The target is a bacterial protein of the GIY-YIG nuclease family, and the sequence used here may be a single domain of it. The binder is a nanobody, numbered sequentially along its chain rather than by an antibody scheme. All structures and binding effects described here are computed, with none measured.

Target sequence: MAVKRKTWLVYIVQCEDGTLYTGITNRLEHRLAMHNLGKGARYTQSRRPVTLVYQQNARNKSFAAKKEARIKSLSRQEKLTLIRKTSLNREPG

Starting nanobody: QVQLVESGGGLVQTGDSLRLSCAASGRTDGVEGMGWFRQAPGKERELVAAINLLIGKTYYADFAKGRFTISRDNAKNMLYLRMSSLKPEDTAVYYCAASRSVLQLFKVEKVGYWGQGTQVTVSS

Predicted starting complex, target first:
Amino acid sequence: MAVKRKTWLVYIVQCEDGTLYTGITNRLEHRLAMHNLGKGARYTQSRRPVTLVYQQNARNKSFAAKKEARIKSLSRQEKLTLIRKTSLNREPG
Amino acid sequence: QVQLVESGGGLVQTGDSLRLSCAASGRTDGVEGMGWFRQAPGKERELVAAINLLIGKTYYADFAKGRFTISRDNAKNMLYLRMSSLKPEDTAVYYCAASRSVLQLFKVEKVGYWGQGTQVTVSS
């Protein structure tokens, strides 16, 4: 029996000022809405609106948290490289 | 500092197509949003279209949907606006705009850099 499960993922949003915020969720649309209502994270509250620029599925919450930690340790330029590489594969032009 | 230079404006007839170009130069490495605005006589400057340069996502004002297409050439630091099915109400000065993020383009007062503008006049 195949049951659709909510997929944990790591994501990056771009804030209005151009800064990047990394988080995890299993309800991406809901989490993005919370950020834009000022109920998501303190970092994004004063930098709204935000827009999704990266997501990566994870096997479970623990793997999502590991991916989150790795991404948070990256420099801004490394994060931009990660974002661009994924975007070229998903949304040409 | 970023400099934006528009070109491609002119006088055209209702129903015509026109392509605007914007050359970006200077310190463009921090520019992650670009777009086109327009300003008709006696009206406020309004967003026409924008693109998130990181992910390629585009945004259009309602009047532009289906008629205008924003695109860019990363290698040449060029932004384009292809306008089709032009109407007299599209008559305006068109401005190229750039900011750190596309989100700064949704409010005129938050736009980081402006071009000088190019006139588009659509006769009936």
């Amino acid at each position: 029996m195949a049951v659709k499960r909510k997929t944990w993922l790591v994501y990056i949003v771009q804030c209005e000022d151009g800064t990047l915020y990394t988080g995890i969720t299993n309800r991406l649309e809901h989490r993005l809405a919370m950020h834009n209502l000022g109920k998501g994270a303190r970092y994004t509250q004063s930098r709204r609106p935000v827009t999704l620029v990266y997501q990566q599925n994870a096997r479970n919450k623990s793997f999502a948290a590991k991916k989150e930690a790795r991404i948070k340790s990256l420099s801004r330029q490394e994060k931009l490289t990660l974002i661009r590489k994924t975007s070229l594969n998903r949304e040409p032009g | 500092q970023v400099q934006l230079v528009e070109s491609g404006g002119g006088l055209v007839q209702t129903g015509d197509s026109l392509r605007l170009s914007c050359a970006a130069s200077g310190r463009t490495d921090g520019v992650e949003g670009m777009g086109w605005f327009r300003q008709a006589p006696g009206k406020e400057r309004e967003l026409v279209a924008a693109i998130n340069l990181l992910i390629g996502k585009t945004y259009y004002a309602d009047f532009a949907k289906g008629r205008f297409t924003i695109s860019r050439d990363n290698a040449k630091n060029m932004l384009y606006l292809r306008m089709s099915s032009l109407k007299p109400e599209d008559t305006a000065v068109y401005y190229c705009a750039a900011s750190r993020s596309v989100l700064q383009l949704f409010k005129v007062e938050k736009v980081g850099y402006w071009g000088q503008g190019t006139q588009v006049t659509v006769s009936s």

The site on the target spans strand residues including Q14, T51 and V53, loop residues including E16, D17 and P49, and a helical face bearing R76, L80, I83 and R84. At the start, the nanobody's CDR1 reaches Q14 and R76, its CDR2 meets Q14, V53 and L80, and its CDR3 gathers around E16.

The first candidate, L103M in CDR3, is predicted to weaken binding. The binder's L103 rests against the target's E16, P49, V50 and T51, whereas methionine keeps only E16 and P49. In this model the unbranched, flexible chain covers less of the patch, which may account for the loss. The starting design stays in place.

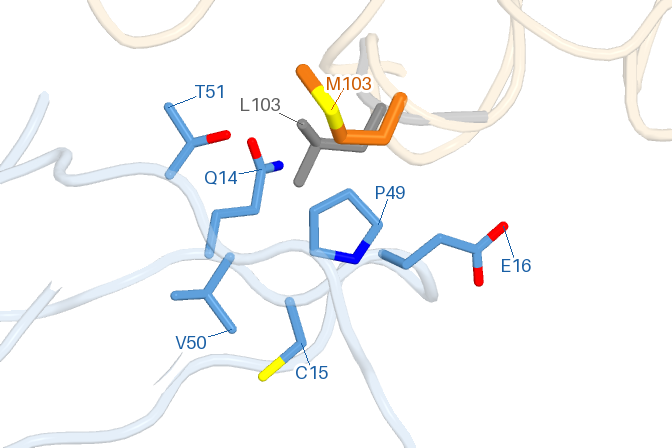
L103M near target Q14, E16, P49, V50 and T51, with the old side chain gray, the new one orange and target residues blue. These views use one predicted model apiece and draw its polar contacts as dashes; a bond that most other predictions lack is treated as absent in the text.

E32L, in CDR1, is predicted to strengthen binding. The binder's glutamate forms a hydrogen bond to the target's Q14 and a salt bridge with R76, while leucine only grazes Q14, R76, L80 and R84. Contacts alone do not explain the gain. Possibly a charge beside the nonpolar L80 costs more in lost hydration than its polar bonds repay. This becomes the best design so far, and L32 is carried forward.

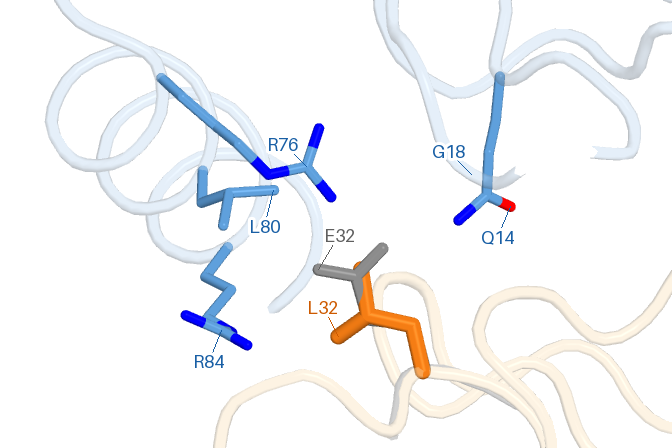
E32L with target Q14, R76, L80 and R84.

With I55V in CDR2, predicted binding is about the same. Both side chains lie against the target's V53. Valine is a methyl group shorter but is still branched and nonpolar, which appears sufficient here. I55 is retained.

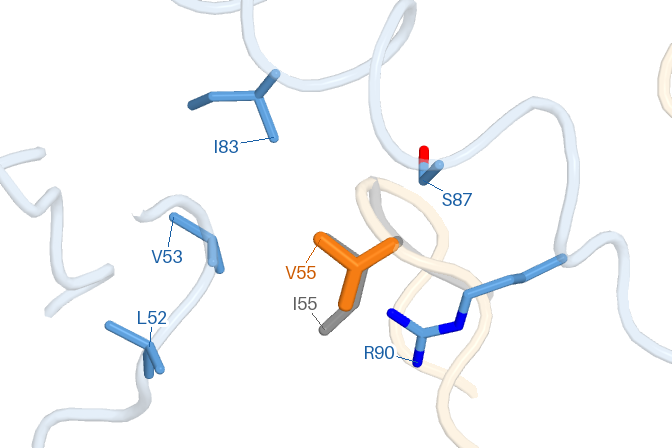
I55V beside target L52, V53 and I83.

The next candidate combines I55S, L103N and Q104I, and is predicted to weaken binding greatly. No reliable bound arrangement emerges, so there are no new contacts to read. The replacements put polar groups where the binder had nonpolar contact with the target's V53 and the patch around P49, and remove the glutamine lying against E16. Any of these could contribute, and the set is discarded.

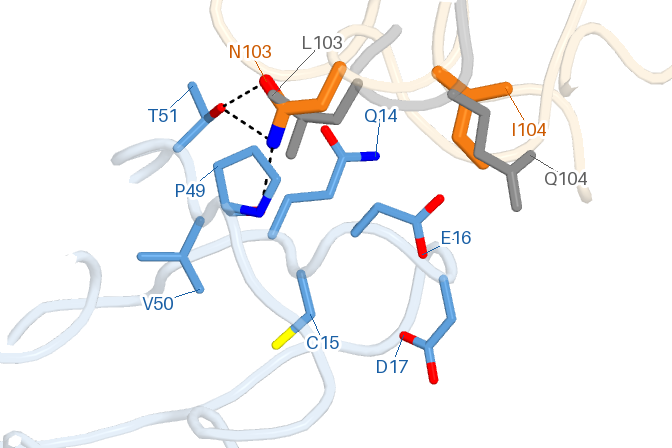
L103N and Q104I near target E16, P49, V50 and T51.

L54Q, in CDR2, is predicted to weaken binding sharply. In the best design so far, the binder's L54 nestles among the target's V53, L80, I83 and R84, bridging strand and helix. With glutamine, the nanobody cannot be placed with confidence. A likely reason is that an amide gives up water without finding good partners in this mostly hydrocarbon pocket. Leucine stays.

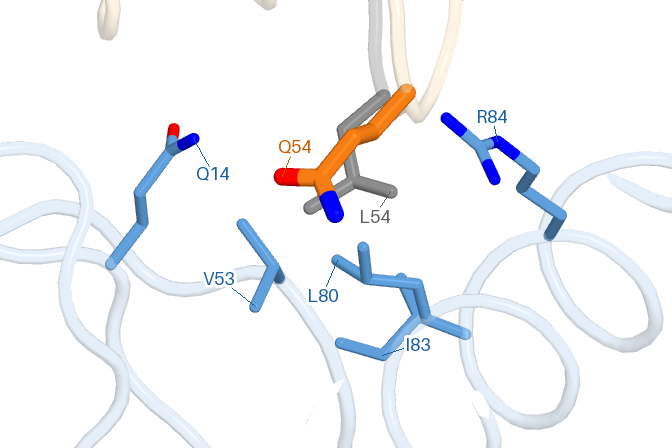
L54Q laid onto the earlier design's pose, with target V53, L80, I83 and R84.

Y59Q leaves predicted binding essentially unchanged. This CDR2 tyrosine only skims the target's T51, and glutamine makes no lasting contact. The ring seems to contribute little at the edge of the site, but removing it brings no benefit either, so Y59 remains.

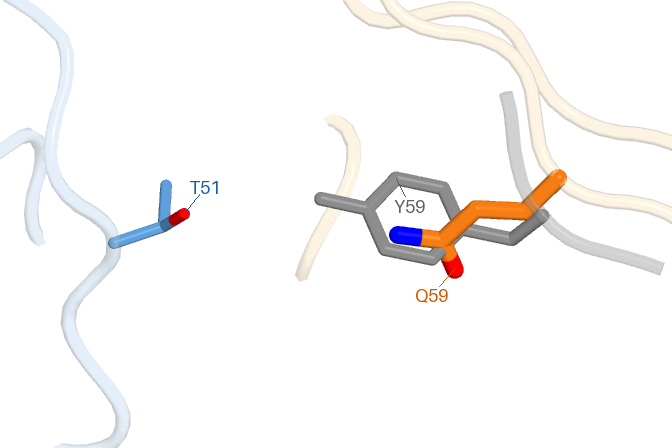
Y59Q beside target T51.

For N52D, also in CDR2, the prediction is much weaker binding. The binder's asparagine hydrogen-bonds to the target's Q14, and aspartate makes only glancing contact with it. The two are almost the same size, which points to chemistry as the cause: aspartate lacks the amide hydrogen-bond donor and brings a negative charge into the interface. N52 is kept.

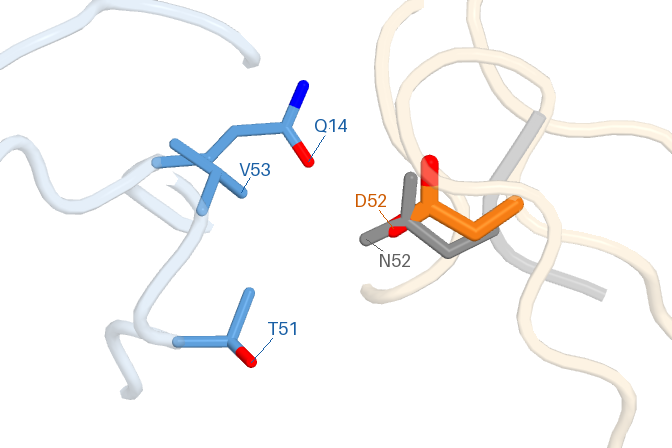
N52D with target Q14, T51 and V53.

L54F is predicted to weaken binding by a wide margin. Leucine's contacts with the target's V53, L80, I83 and R84 give way to a model with no dependable placement. Phenylalanine is hydrophobic, so that property is evidently not enough. Its broad, rigid ring may be too large for the space, and the replacement is dropped.

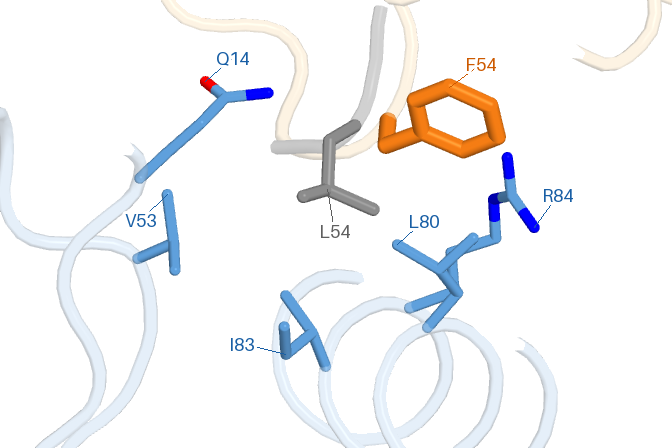
L54F superimposed on the earlier design's pose, among target V53, L80, I83 and R84.

K57R, in CDR2, is predicted to strengthen binding. Neither lysine nor arginine holds a persistent contact with the target, and both are positively charged, so the contacts leave this result unexplained. The candidate becomes the best design so far, carrying L32 and R57.

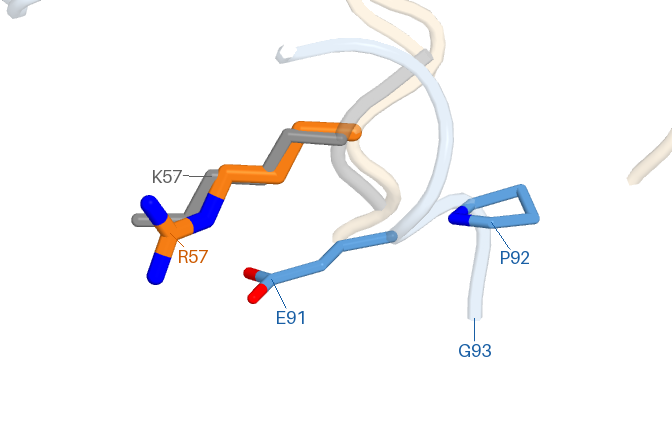
K57R with target E91, P92 and G93.

L54Q, now tried alongside R57, is again predicted to weaken binding severely. Leucine still sits among the target's V53, L80, I83 and R84, and glutamine again yields no trustworthy complex. Whatever R57 adds does not compensate, and L54 stays.

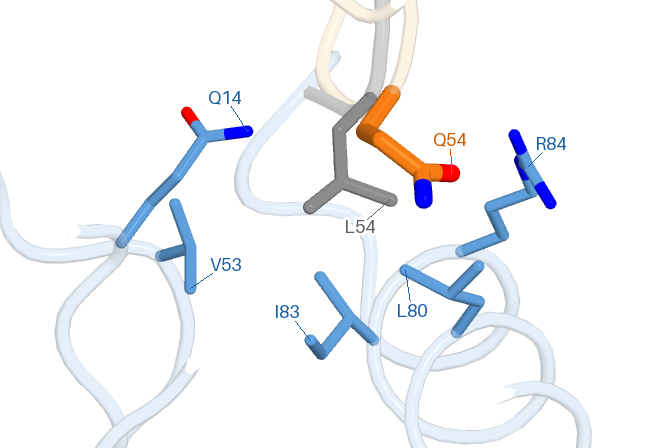
L54Q overlaid on the earlier design's pose, with target Q14, V53, L80, I83 and R84.

Together, L54I, L103R and K110Y are predicted to weaken binding drastically. The bound position becomes uncertain. Isoleucine branches closer to the backbone than leucine and may fit the pocket poorly, arginine puts a charge by the target's P49 and V50, and tyrosine cannot make the salt bridge that the binder's K110 forms with the target's E16. Their effects cannot be separated, and none is adopted.

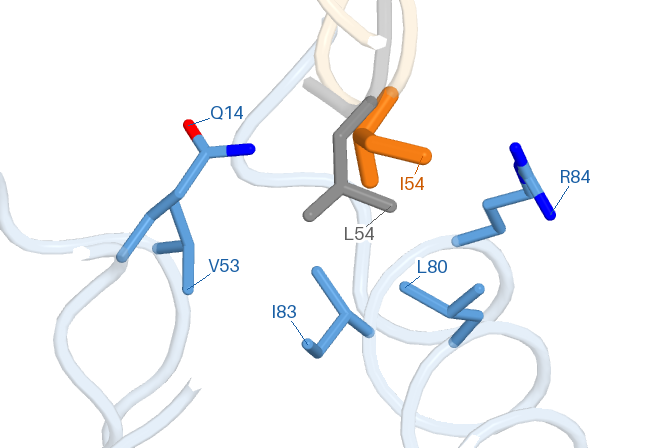
L54I laid onto the earlier design's pose, near target V53, L80, I83 and R84.

A candidate with L32D, L54I and Q104G is predicted to bind far more weakly. It too lacks a credible bound model. It returns an acid to CDR1, reshapes the side chain facing the target's L80 and I83, and removes the one lying against E16. L54I is shared with the previous candidate, which makes it a suspect, but it has not been tested alone. The best design so far stands.

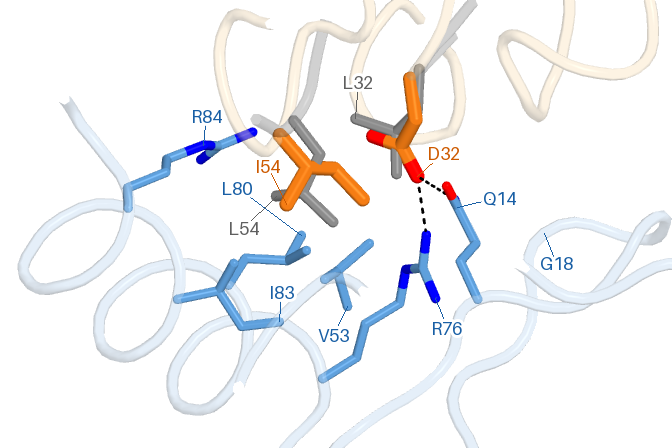
L54I and L32D with target Q14, V53, R76, L80, I83 and R84.

Repeating I55V in the presence of R57 makes no appreciable difference to predicted binding. Valine preserves the contact with the target's V53, and the binder's R57 gains a hydrogen bond to the backbone of the target's L52. That extra bond brings no clear advantage, so I55 remains.

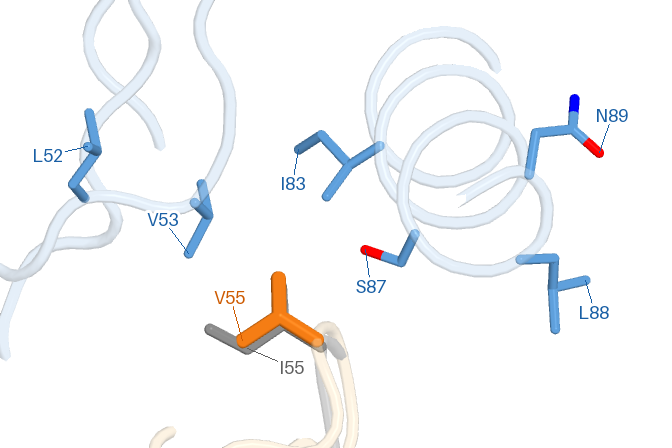
I55V near target L52, V53, I83 and S87.

The combination of L32D, G56S and R57K is predicted to weaken binding. Where leucine made only light contact, D32 forms a hydrogen bond to the target's Q14 and a salt bridge with R76, as the original glutamate did. S56 brushes the target's N89 and E91, and K57 brushes E91, where neither position had lasting contact before. Meanwhile the binder's N52 loses its hydrogen bond to Q14, and L54 loses V53 and I83. The new polar contacts may come at the expense of CDR2's fit, though no single replacement can be blamed. All are set aside.

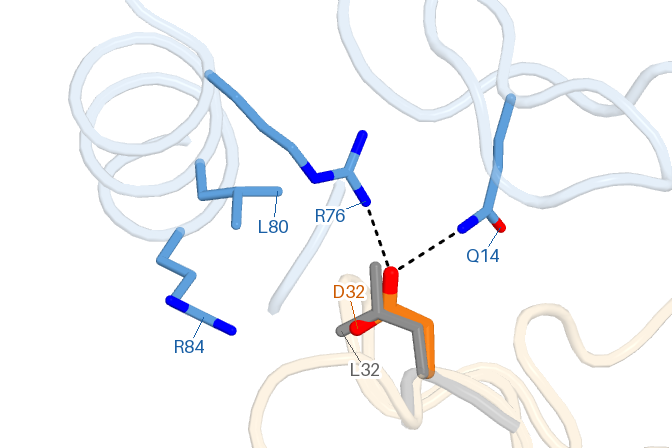
L32D with target Q14, R76, L80 and R84.

L103M, this time in a design carrying L32 and R57, is predicted to leave binding about level. Methionine keeps the target's E16, P49 and T51, gives up V50, and reaches Q14 and C15. Elsewhere the binder's S101 loses contact with Q14, and K110 no longer lies closely against E16. Gains and losses plausibly cancel, and the contrast with the first candidate suggests that methionine's fit depends on the rest of the design. L103 is retained.

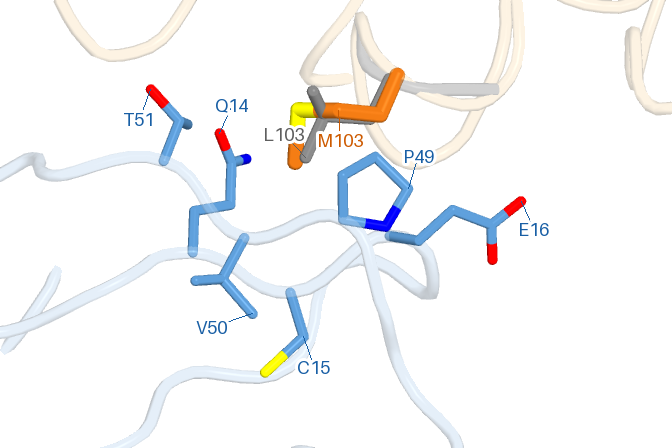
L103M among target Q14, C15, E16, P49, V50 and T51.

The joint replacements T58L, R100K and L103M are predicted to strengthen binding. In CDR2, threonine touches the target's G93 and hydrogen-bonds to its backbone, while leucine has no lasting contact. In CDR3, K100 lies against the target's D17 as arginine did, keeping a positive charge near that acid. M103 again trades V50 for Q14 and C15, and the binder's S101 shifts its close contact from Q14 to E16. Since L103M alone was neutral on this background, the gain probably involves the other replacements or the combination, but the contacts do not settle which. All are carried forward.

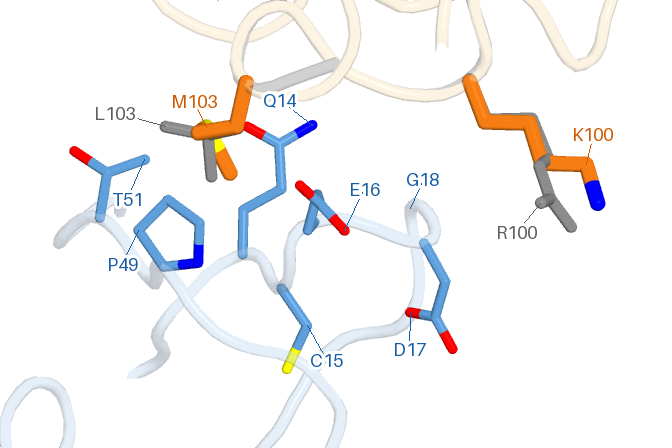
L103M and R100K with target Q14, C15, E16, D17, P49 and T51.

This candidate is the best overall. It differs from the start by E32L, K57R, T58L, R100K and L103M, has a confidently modelled interface, and is predicted to bind much more strongly.

Final nanobody: QVQLVESGGGLVQTGDSLRLSCAASGRTDGVLGMGWFRQAPGKERELVAAINLLIGRLYYADFAKGRFTISRDNAKNMLYLRMSSLKPEDTAVYYCAASKSVMQLFKVEKVGYWGQGTQVTVSS

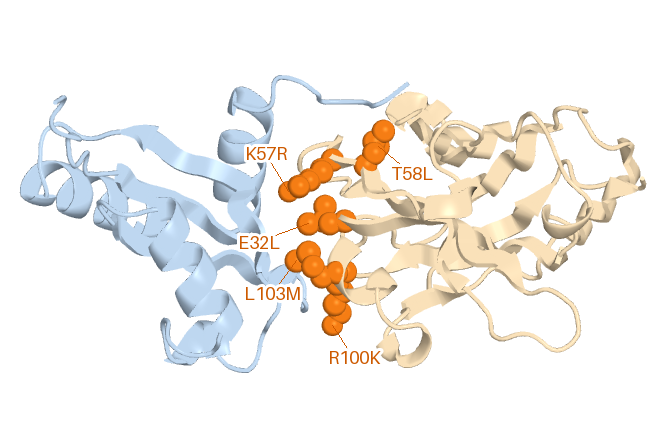
The whole final complex, with the target pale blue, the binder pale orange and side chains that differ from the start as orange spheres.

Against this target, the predictions favor a closely fitted CDR2. Binder position 54 prefers leucine in the pocket formed by the target's V53, L80, I83 and R84. Position 52 prefers a neutral amide that hydrogen-bonds to Q14, and position 55 accepts isoleucine or valine against V53. In CDR1, leucine at 32 is favored over glutamate, even though the acid can pair with R76.

In CDR3, the favored models surround the target's acidic loop. The binder's S101 and Q104 hydrogen-bond to the backbone of E16, K110 pairs with its side chain, and a basic residue at 100 lies against D17, although these roles are not tested singly. Position 103 suits leucine or, depending on context, methionine over P49 and T51. Arginine at 57 is favored without a clear structural reason, and position 59 tolerates glutamine.

The predictions argue most clearly against glutamine or phenylalanine at 54 and aspartate at 52. Isoleucine at 54, aspartate at 32, serine at 55, asparagine or arginine at 103, and loss of Q104 or K110 also warrant caution, though they appear only in combinations predicted to weaken binding.